Q: The target is a glutathione S-transferase N-terminal domain-containing protein from Motilimonas.

Target sequence: MTYSSKDVALYHFTACPYCRKVRDSLNEQKLNIELRDVRKHTHYHQELISKGGKATVPCLRIKEADGYRWLYESNDIIKFLKQQVK

Starting binder: MSRVERFFRRSVERYWDDLDEEGREEILEEGFDEYAAINNAQHFYPENKRDAEFKDLFEEKGIESADDVKDLIDEHLDYLKEMIEEFVRERR

Predicted complex (target, then binder):
């Protein structure tokens, strides 16, 4: 299944090297997705914990038919974005 | 310096080395908080686990995953905050 860029959002912050790896991969792919800075916006931080299950970033929220999938780990996120998002 | 303290110092040094210019500017201007420290230490767990000294520390403390690293940080949070503040001050 191929996802749209509108189906995903990246939870991150600027001074996060592993988040930077994901952002760099997005730039190489020329893919523009919603970025949610968890240090600048407390409600994104709380959302990540309460709905995603842990506070670790980077984390990709993926829209599914029945809700959202929360994908942690920068390498897994990069692989998903390259393989399944257009 | 204890093994725990060396672990945290190496983690912060690696974190700083891995930041790009924008990330370093954010830290210098806004400071380095405990959330960033925890997030960073959890990401470096796999590499630190392979270090012989830290492998022994993790075994002694029962650290078996990146998630377990948070407990170690919480136990030593005051030291980590002070060390990070000094680390950033030295780089301004």
């Amino acid at each position: 299944m191929t996802y749209s860029s509108k189906d995903v959002a990246l939870y991150h912050f600027t001074a996060c090297p592993y988040c930077r790896k994901v952002r760099d991969s997005l730039n190489e792919q020329k893919l523009n997705i919603e970025l949610r800075d968890v240090r600048k916006h407390t409600h994104y931080h709380q959302e990540l914990i309460s709905k995603g299950g842990k506070a670790t970033v980077p984390c990709l929220r993926i829209k599914e038919a029945d809700g959202y999938r929360w994908l942690y780990e920068s390498n897994d996120i990069i692989k998903f974005l390259k393989q399944q998002v257009k | 310096m204890s093994r725990v303290e060396r672990f945290f110092r190496r983690s912060v040094e690696r974190y700083w080395d891995d930041l790009d210019e924008e990330g370093r500017e954010e830290i210098l201007e806004e400071g380095f908080d405990e959330y960033a420290a925890i997030n960073n230490a959890q990401h470096f767990y796999p590499e630190n686990k392979r270090d012989a000294e830290f492998k022994d520390l993790f075994e002694e403390k029962g650290i078996e995953s990146a998630d377990d690293v948070k407990d170690l940080i919480d136990e030593h949070l005051d030291y980590l905050k002070e060390m990070i503040e000094e680390f950033v001050r030295e780089r301004r």

A: Every structure and every shift in binding here is computed, not measured.

Q: Binder E26, in helix 2, hydrogen-bonds to target T14 and the A15 backbone, and pairs with R39 while lying near the like-charged D37. Is E26D predicted to bind more weakly than the starting design, our reference, or more strongly?

A: Probably neither; the two are predicted to be roughly equal. The shorter aspartate loses the hydrogen bonds but still touches target T14 and keeps the R39 salt bridge, so charge may matter more than reach. The reference stays.

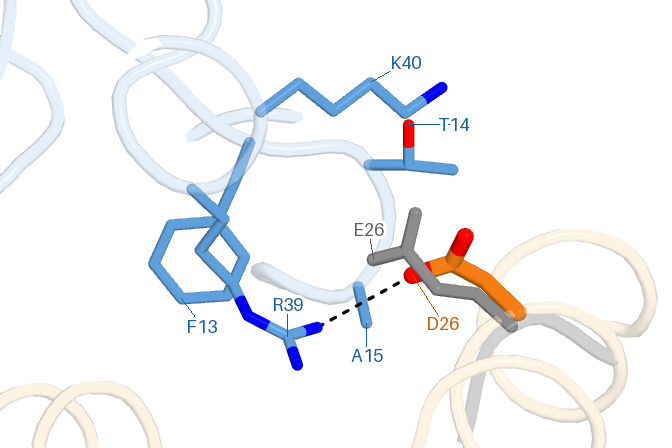
E26D near target T14, A15 and R39, with the old side chain gray, the new one orange and target residues blue. Throughout, dashed lines are the polar contacts of just the one model drawn; the text goes by what most predictions agree on, which may be fewer bonds.

Q: Binder D18, in helix 1, rests against target P17. If we make D18E, do we lose predicted affinity?

A: No, predicted affinity is kept. Glutamate still rests on target P17, and its backbone gains a hydrogen bond to R20. Either acid seems to fit, and D18 stays.

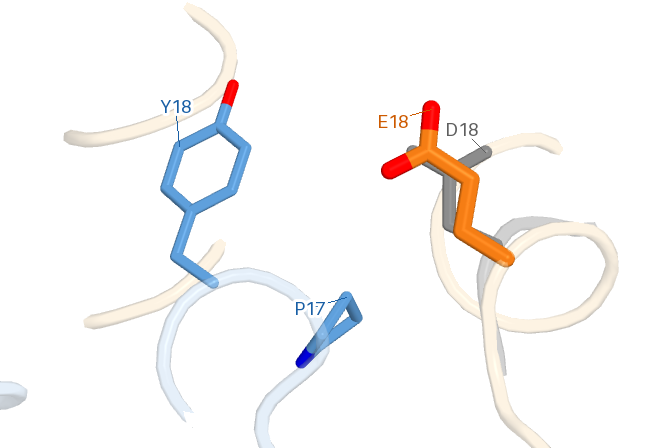
D18E beside target P17 and Y18.

Q: Binder H43, in helix 3, lies against target Y18 and hydrogen-bonds to it and to the V57 backbone, while binder E26 holds T14, A15 and R39. Assume E26F+H43F were introduced. Is binding predicted to drop?

A: Yes, steeply, and no reliable bound arrangement emerges. Phenylalanine can supply neither a salt bridge nor side-chain hydrogen bonds, which may explain it, though either change could be responsible.

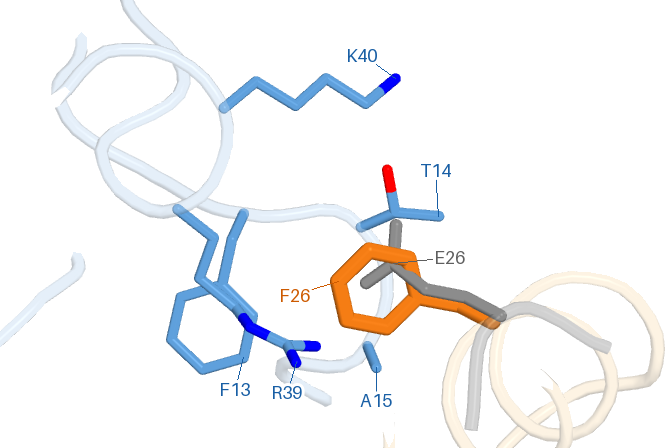
E26F laid onto the reference pose, near target T14, A15 and R39.

Q: Binder Y35, in helix 3, nestles among target F13, V38, R39, H45 and A55, with a hydrogen bond to the A55 backbone. Would Y35T+H43F, which also replaces the histidine beside target Y18, hurt the binder's modelled grip?

A: Yes, it is expected to weaken binding greatly, leaving the binder's placement uncertain. Threonine is probably too short to fill the tyrosine's pocket, but H43F appears in both this mutant and the previous one and could account for much of the loss.

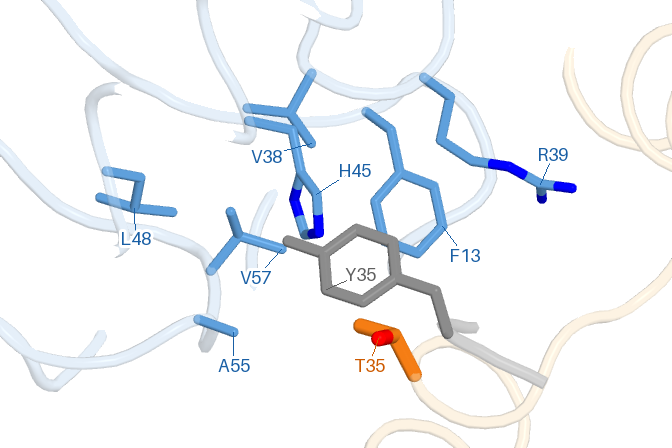
Y35T among target F13, V38, R39, H45 and A55.

Q: Binder F44, in helix 3, leans on target Y18. After F44L, how well is this binder expected to bind?

A: Probably better than before, and this mutant becomes the reference. Leucine only grazes target Y18, and binder N39 stops pressing on target V57, so the contacts don't explain the predicted gain.

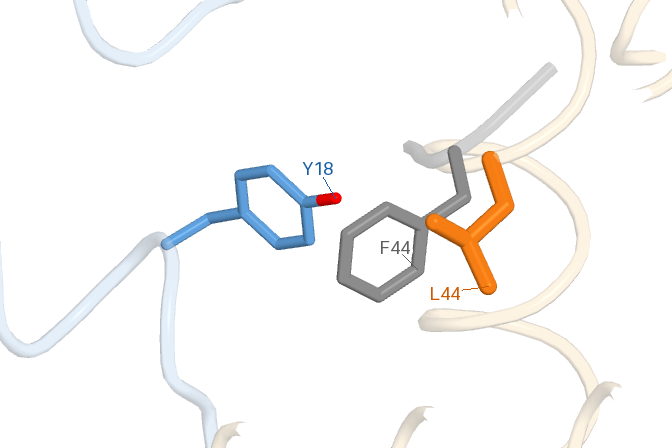
F44L beside target Y18.

Q: Binder L19, in the loop after helix 1, covers target A15 and P17, and binder Y35 fills the pocket by target F13. Is L19A+Y35F predicted to bind more weakly than the reference, or more strongly?

A: Far more weakly, according to the prediction. Alanine only brushes target A15 and R20. Phenylalanine stays in the pocket and touches target V57, but loses R39 and, lacking a hydroxyl, the bond to A55. Less nonpolar cover, the missing hydrogen bond or both could be the cause.

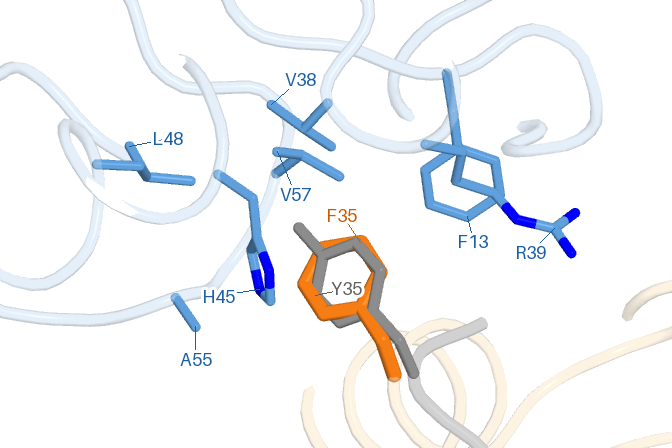
Y35F among target F13, V38, H45, A55 and V57.

Q: Binder A36, in helix 3, touches target F13, and binder L44 skims target Y18. If we make A36M+L44F, are we expected to lose affinity?

A: No, we are predicted to gain it, and this is the new reference. Methionine spans target F13 and A15, while the restored F44 has no lasting contact. Binder L19 now reaches target C16, and binder D20 switches its salt bridge from target R20 to R23. Only A36M separates this mutant from the starting design, so it earns the credit for the gain over that design, probably by covering more nonpolar surface.

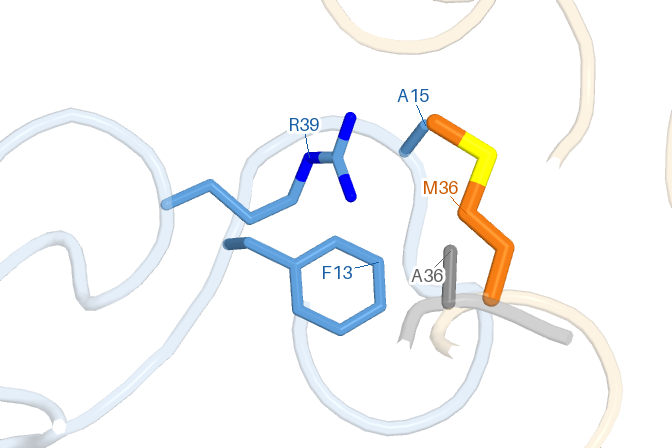
A36M beside target F13, A15 and R39.

Q: Binder L19 now lies across target A15, C16 and P17, with a backbone hydrogen bond to R20. Assume L19I were introduced. Is binding predicted to drop?

A: Yes, it is predicted to drop. Of those partners, isoleucine keeps only P17. It is as nonpolar as leucine but branches closer to the backbone, so shape seems to matter on this target loop.

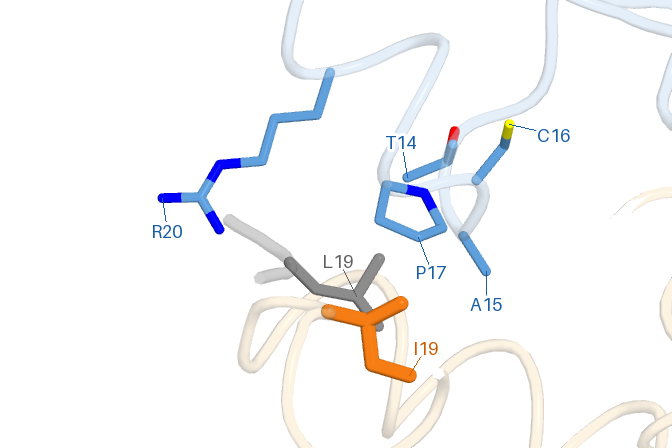
L19I near target A15, C16, P17 and R20.

Q: Binder Y15, in helix 1, sits on target P17 and hydrogen-bonds to the A15 backbone. Binder E22, in helix 2, grazes target T14, while binder P46 and K55, in helices 3 and 4, have no stable contact. Would Y15L+E22D+P46E+K55I hurt the modelled grip?

A: No, it is predicted to improve it, and all these changes enter the reference. Leucine keeps target P17 without the hydrogen bond, binder D22 still grazes target T14, and binder E46 and I55 stay clear. Binder M36 gains target R39, and binder H43 gains target T56. Removing a proline may steady helix 3, but no single change can be credited.

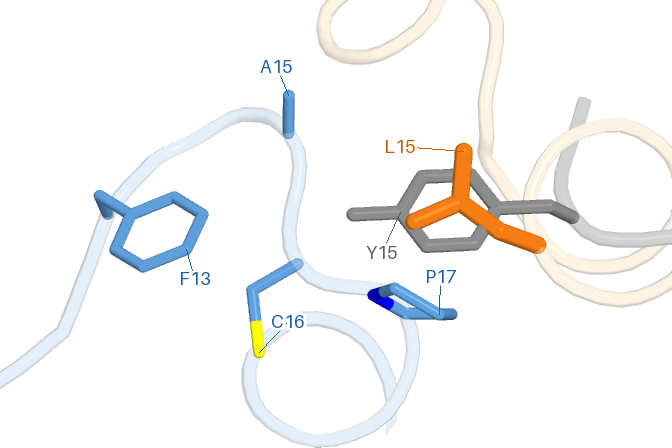
Y15L near target A15, C16 and P17.

Q: Binder E26 holds target A15 and R39, and binder D33, in the loop before helix 3, also pairs with R39. Binder D22 and N40 lightly touch target T14 and Y18, respectively. After D22R+E26P+D33N+N40V, how well is this binder expected to bind?

A: Probably far less well, and its modelled position shifts. Binder R22 and N33 have no lasting partner, P26 meets target R20, and V40 skims target P17. Losing acids around target R39 is a plausible cause, as is a proline distorting helix 2.

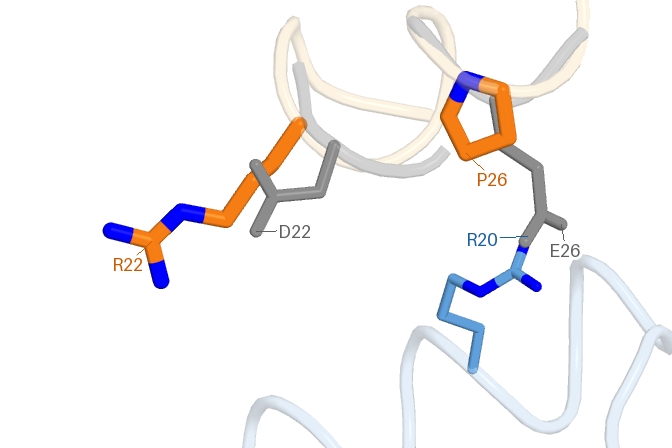
E26P and D22R near target R20, with the old binder laid onto the new pose.

Q: Binder L15 and L19 cover target P17, and binder Y35 occupies its pocket. Binder N39, in helix 3, touches target F13 and hydrogen-bonds to the V57 backbone. Is L15F+L19A+Y35E+N39D expected to bind more weakly than the reference, or more strongly?

A: Much more weakly, most likely, and no trustworthy complex is predicted. The mutant shrinks a nonpolar contact and puts charges beside target F13, where burying them would be costly. The individual effects can't be separated.

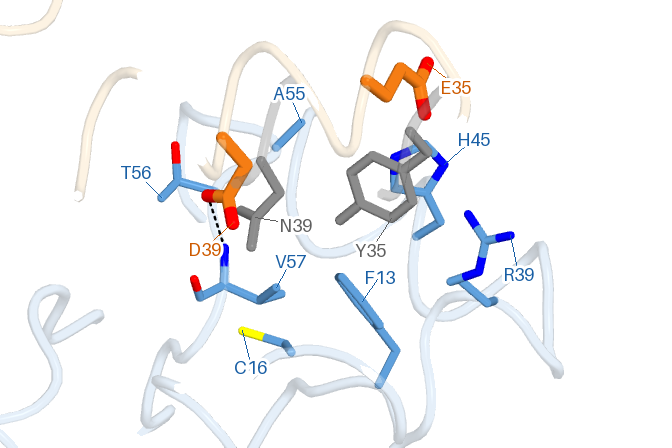
Y35E and N39D near target F13, H45, A55 and V57.

Q: Binder E47, in helix 3, rests against target Y18. If we make E47Y, do we lose computed affinity?

A: Yes, predicted affinity falls. The tyrosine finds no consistent partner, and binder H43 loses target T56 and its bond to the V57 backbone. The ring may unsettle this end of the interface, outweighing new contacts at binder E26 and N40.

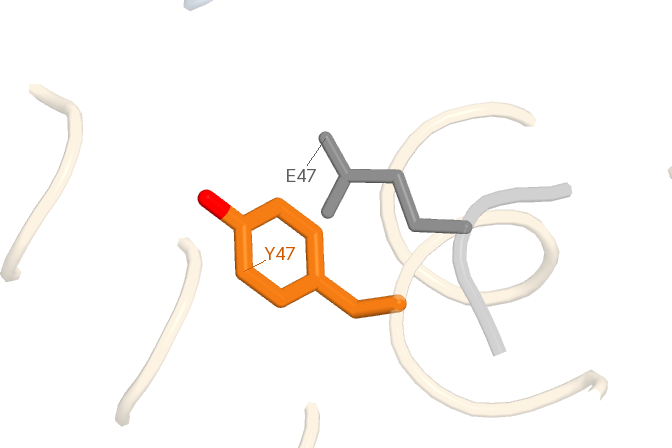
E47Y, with the old binder laid onto the new pose and no target residue close enough to draw.

Q: Binder D33 pairs with target R39, binder Y35 and M36 flank target F13, and binder Q42, in helix 3, brushes target T56. Assume D33N+Y35H+M36I+Q42E were introduced. Is binding predicted to drop?

A: Yes, sharply. Binder N33 and H35 only graze target R39, I36 keeps R39 alone, and E42 lands near the like-charged target E73. Binder N39 and H43 also lose their bonds to the target's V57 backbone. An emptied pocket and less favorable charges probably both contribute.

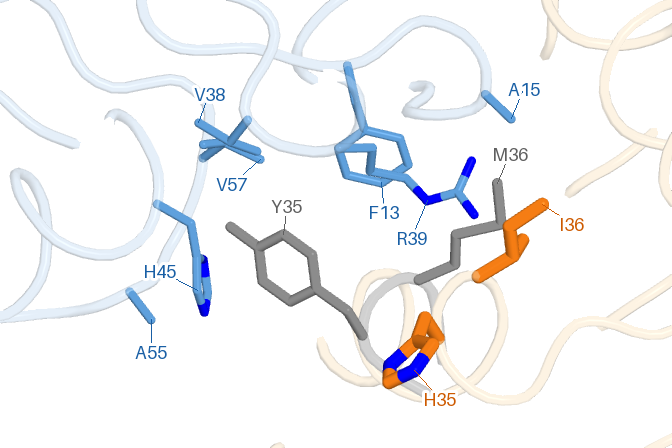
Y35H and M36I near target F13, A15, R39 and A55.

Q: Binder E30, in helix 2, forms a salt bridge with target R39. Would E30F hurt the predicted grip?

A: Yes, it is expected to weaken binding. Phenylalanine gives up the salt bridge and finds no firm contact in return, while binder H43 loses target T56 and V57. This lone change suggests that an acid facing target R39 is useful even with others nearby.

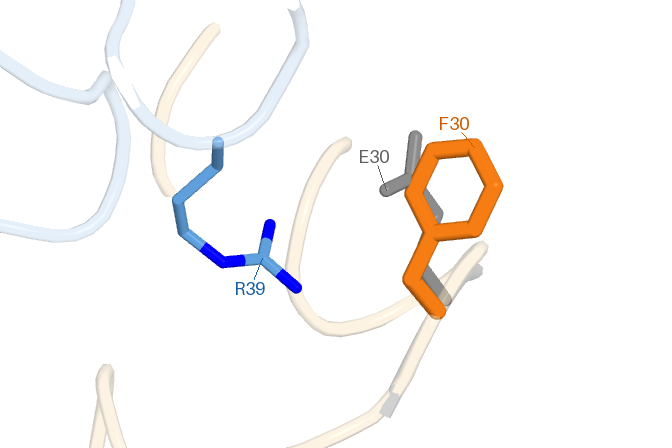
E30F beside target R39.

Q: Binder M36 lies on target F13, A15 and R39, and binder N39 touches F13 and bonds to the V57 backbone. After M36F+N39D, how well is this binder expected to bind?

A: Probably much less well, with no dependable docking predicted. A rigid ring may not fit where flexible methionine does, and aspartate cannot donate a hydrogen bond as asparagine can. Either could be responsible.

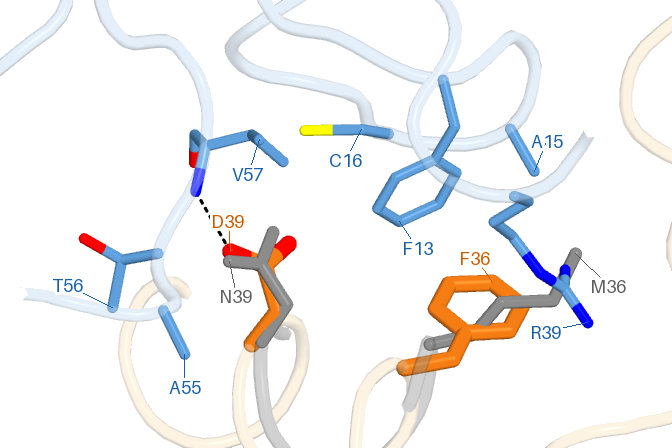
M36F and N39D near target F13, A15, R39 and V57.

Q: Binder L15 touches target P17, while binder E26, E30 and M36 gather around target R39. Is L15W+E26N+E30Y+M36Y predicted to bind more weakly than the reference, or more strongly?

A: Far more weakly, as modelled. Tryptophan keeps target P17 and hydrogen-bonds to the A15 backbone, and binder Y36 touches target F13 and hydrogen-bonds to R39. But binder N26 keeps only its packing on target A15, and Y30 skims R39 and K40. The new hydrogen bonds apparently fail to offset the lost salt bridges, though added bulk may also hurt.

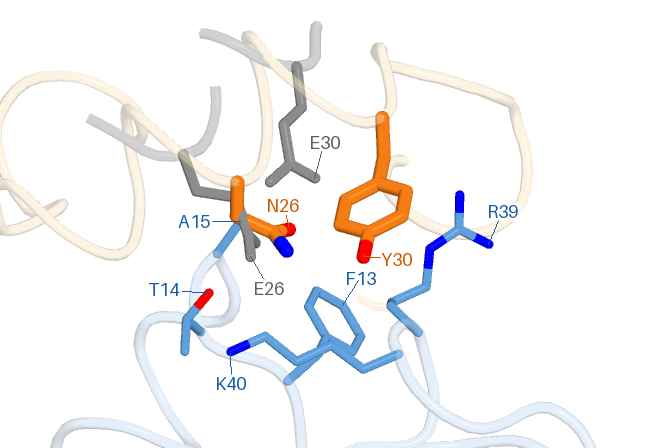
E26N and E30Y near target A15, R39 and K40.

Q: Binder L19 covers target A15, C16 and P17, binder E30 and D33 pair with target R39, and binder E47 touches target Y18. If we make L19T+E30D+D33N+E47K, are we expected to lose affinity?

A: Yes, predicted affinity falls heavily, and the binder has no well-defined placement. A smaller, polar residue replaces the leucine, and the acids facing target R39 are shortened or neutralized. Any of these, or the charge reversal at binder position 47, could contribute.

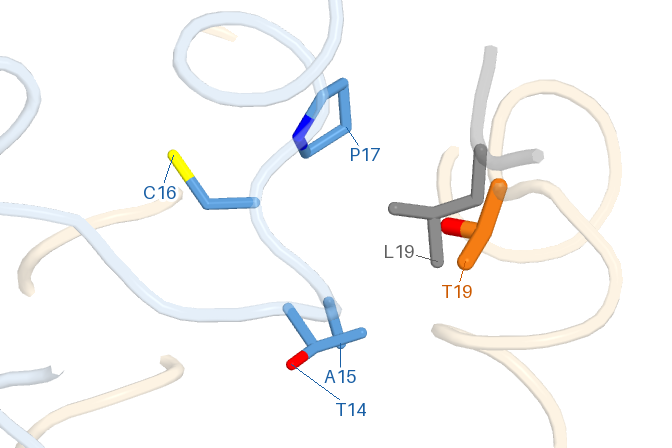
L19T near target T14, A15, C16 and P17.

Q: Which design comes out best overall?

A: The one carrying Y15L+E22D+A36M+P46E+K55I, with F44 restored. It is predicted to bind far better than the starting design, and its interface is modelled with confidence.

Final binder: MSRVERFFRRSVERLWDDLDEDGREEILEEGFDEYMAINNAQHFYEENKRDAEFIDLFEEKGIESADDVKDLIDEHLDYLKEMIEEFVRERR

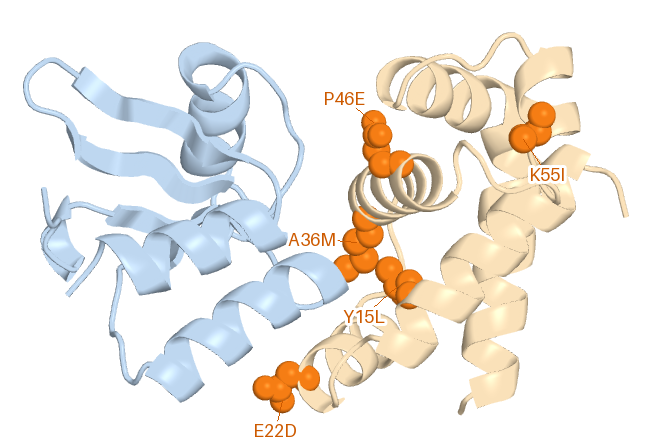
The whole final complex, with the target pale blue, the binder pale orange and side chains that differ from the start as orange spheres.

Q: What does this target want from a binder?

A: The predictions favor nonpolar cover over the target's F13 to P17 stretch: flexible methionine at binder position 36, and leucine rather than isoleucine at 19, with L15 beside target P17. They also favor acids around target R39, at binder positions 26, 30 and 33. Either acid serves at 26, as it does at 18.

Binder Y35 fills the pocket lined by target F13, V38, H45 and A55, while binder N39 and H43 hydrogen-bond to the target's V57 backbone. Every mutant altering these positions is predicted to bind much more weakly, but each carries other changes, so the case for keeping them is less direct.

The predictions argue against aromatic rings in place of binder E30 or E47 and, more tentatively, against shrinking L19, stripping negative charge from around target R39, or placing charges against target F13.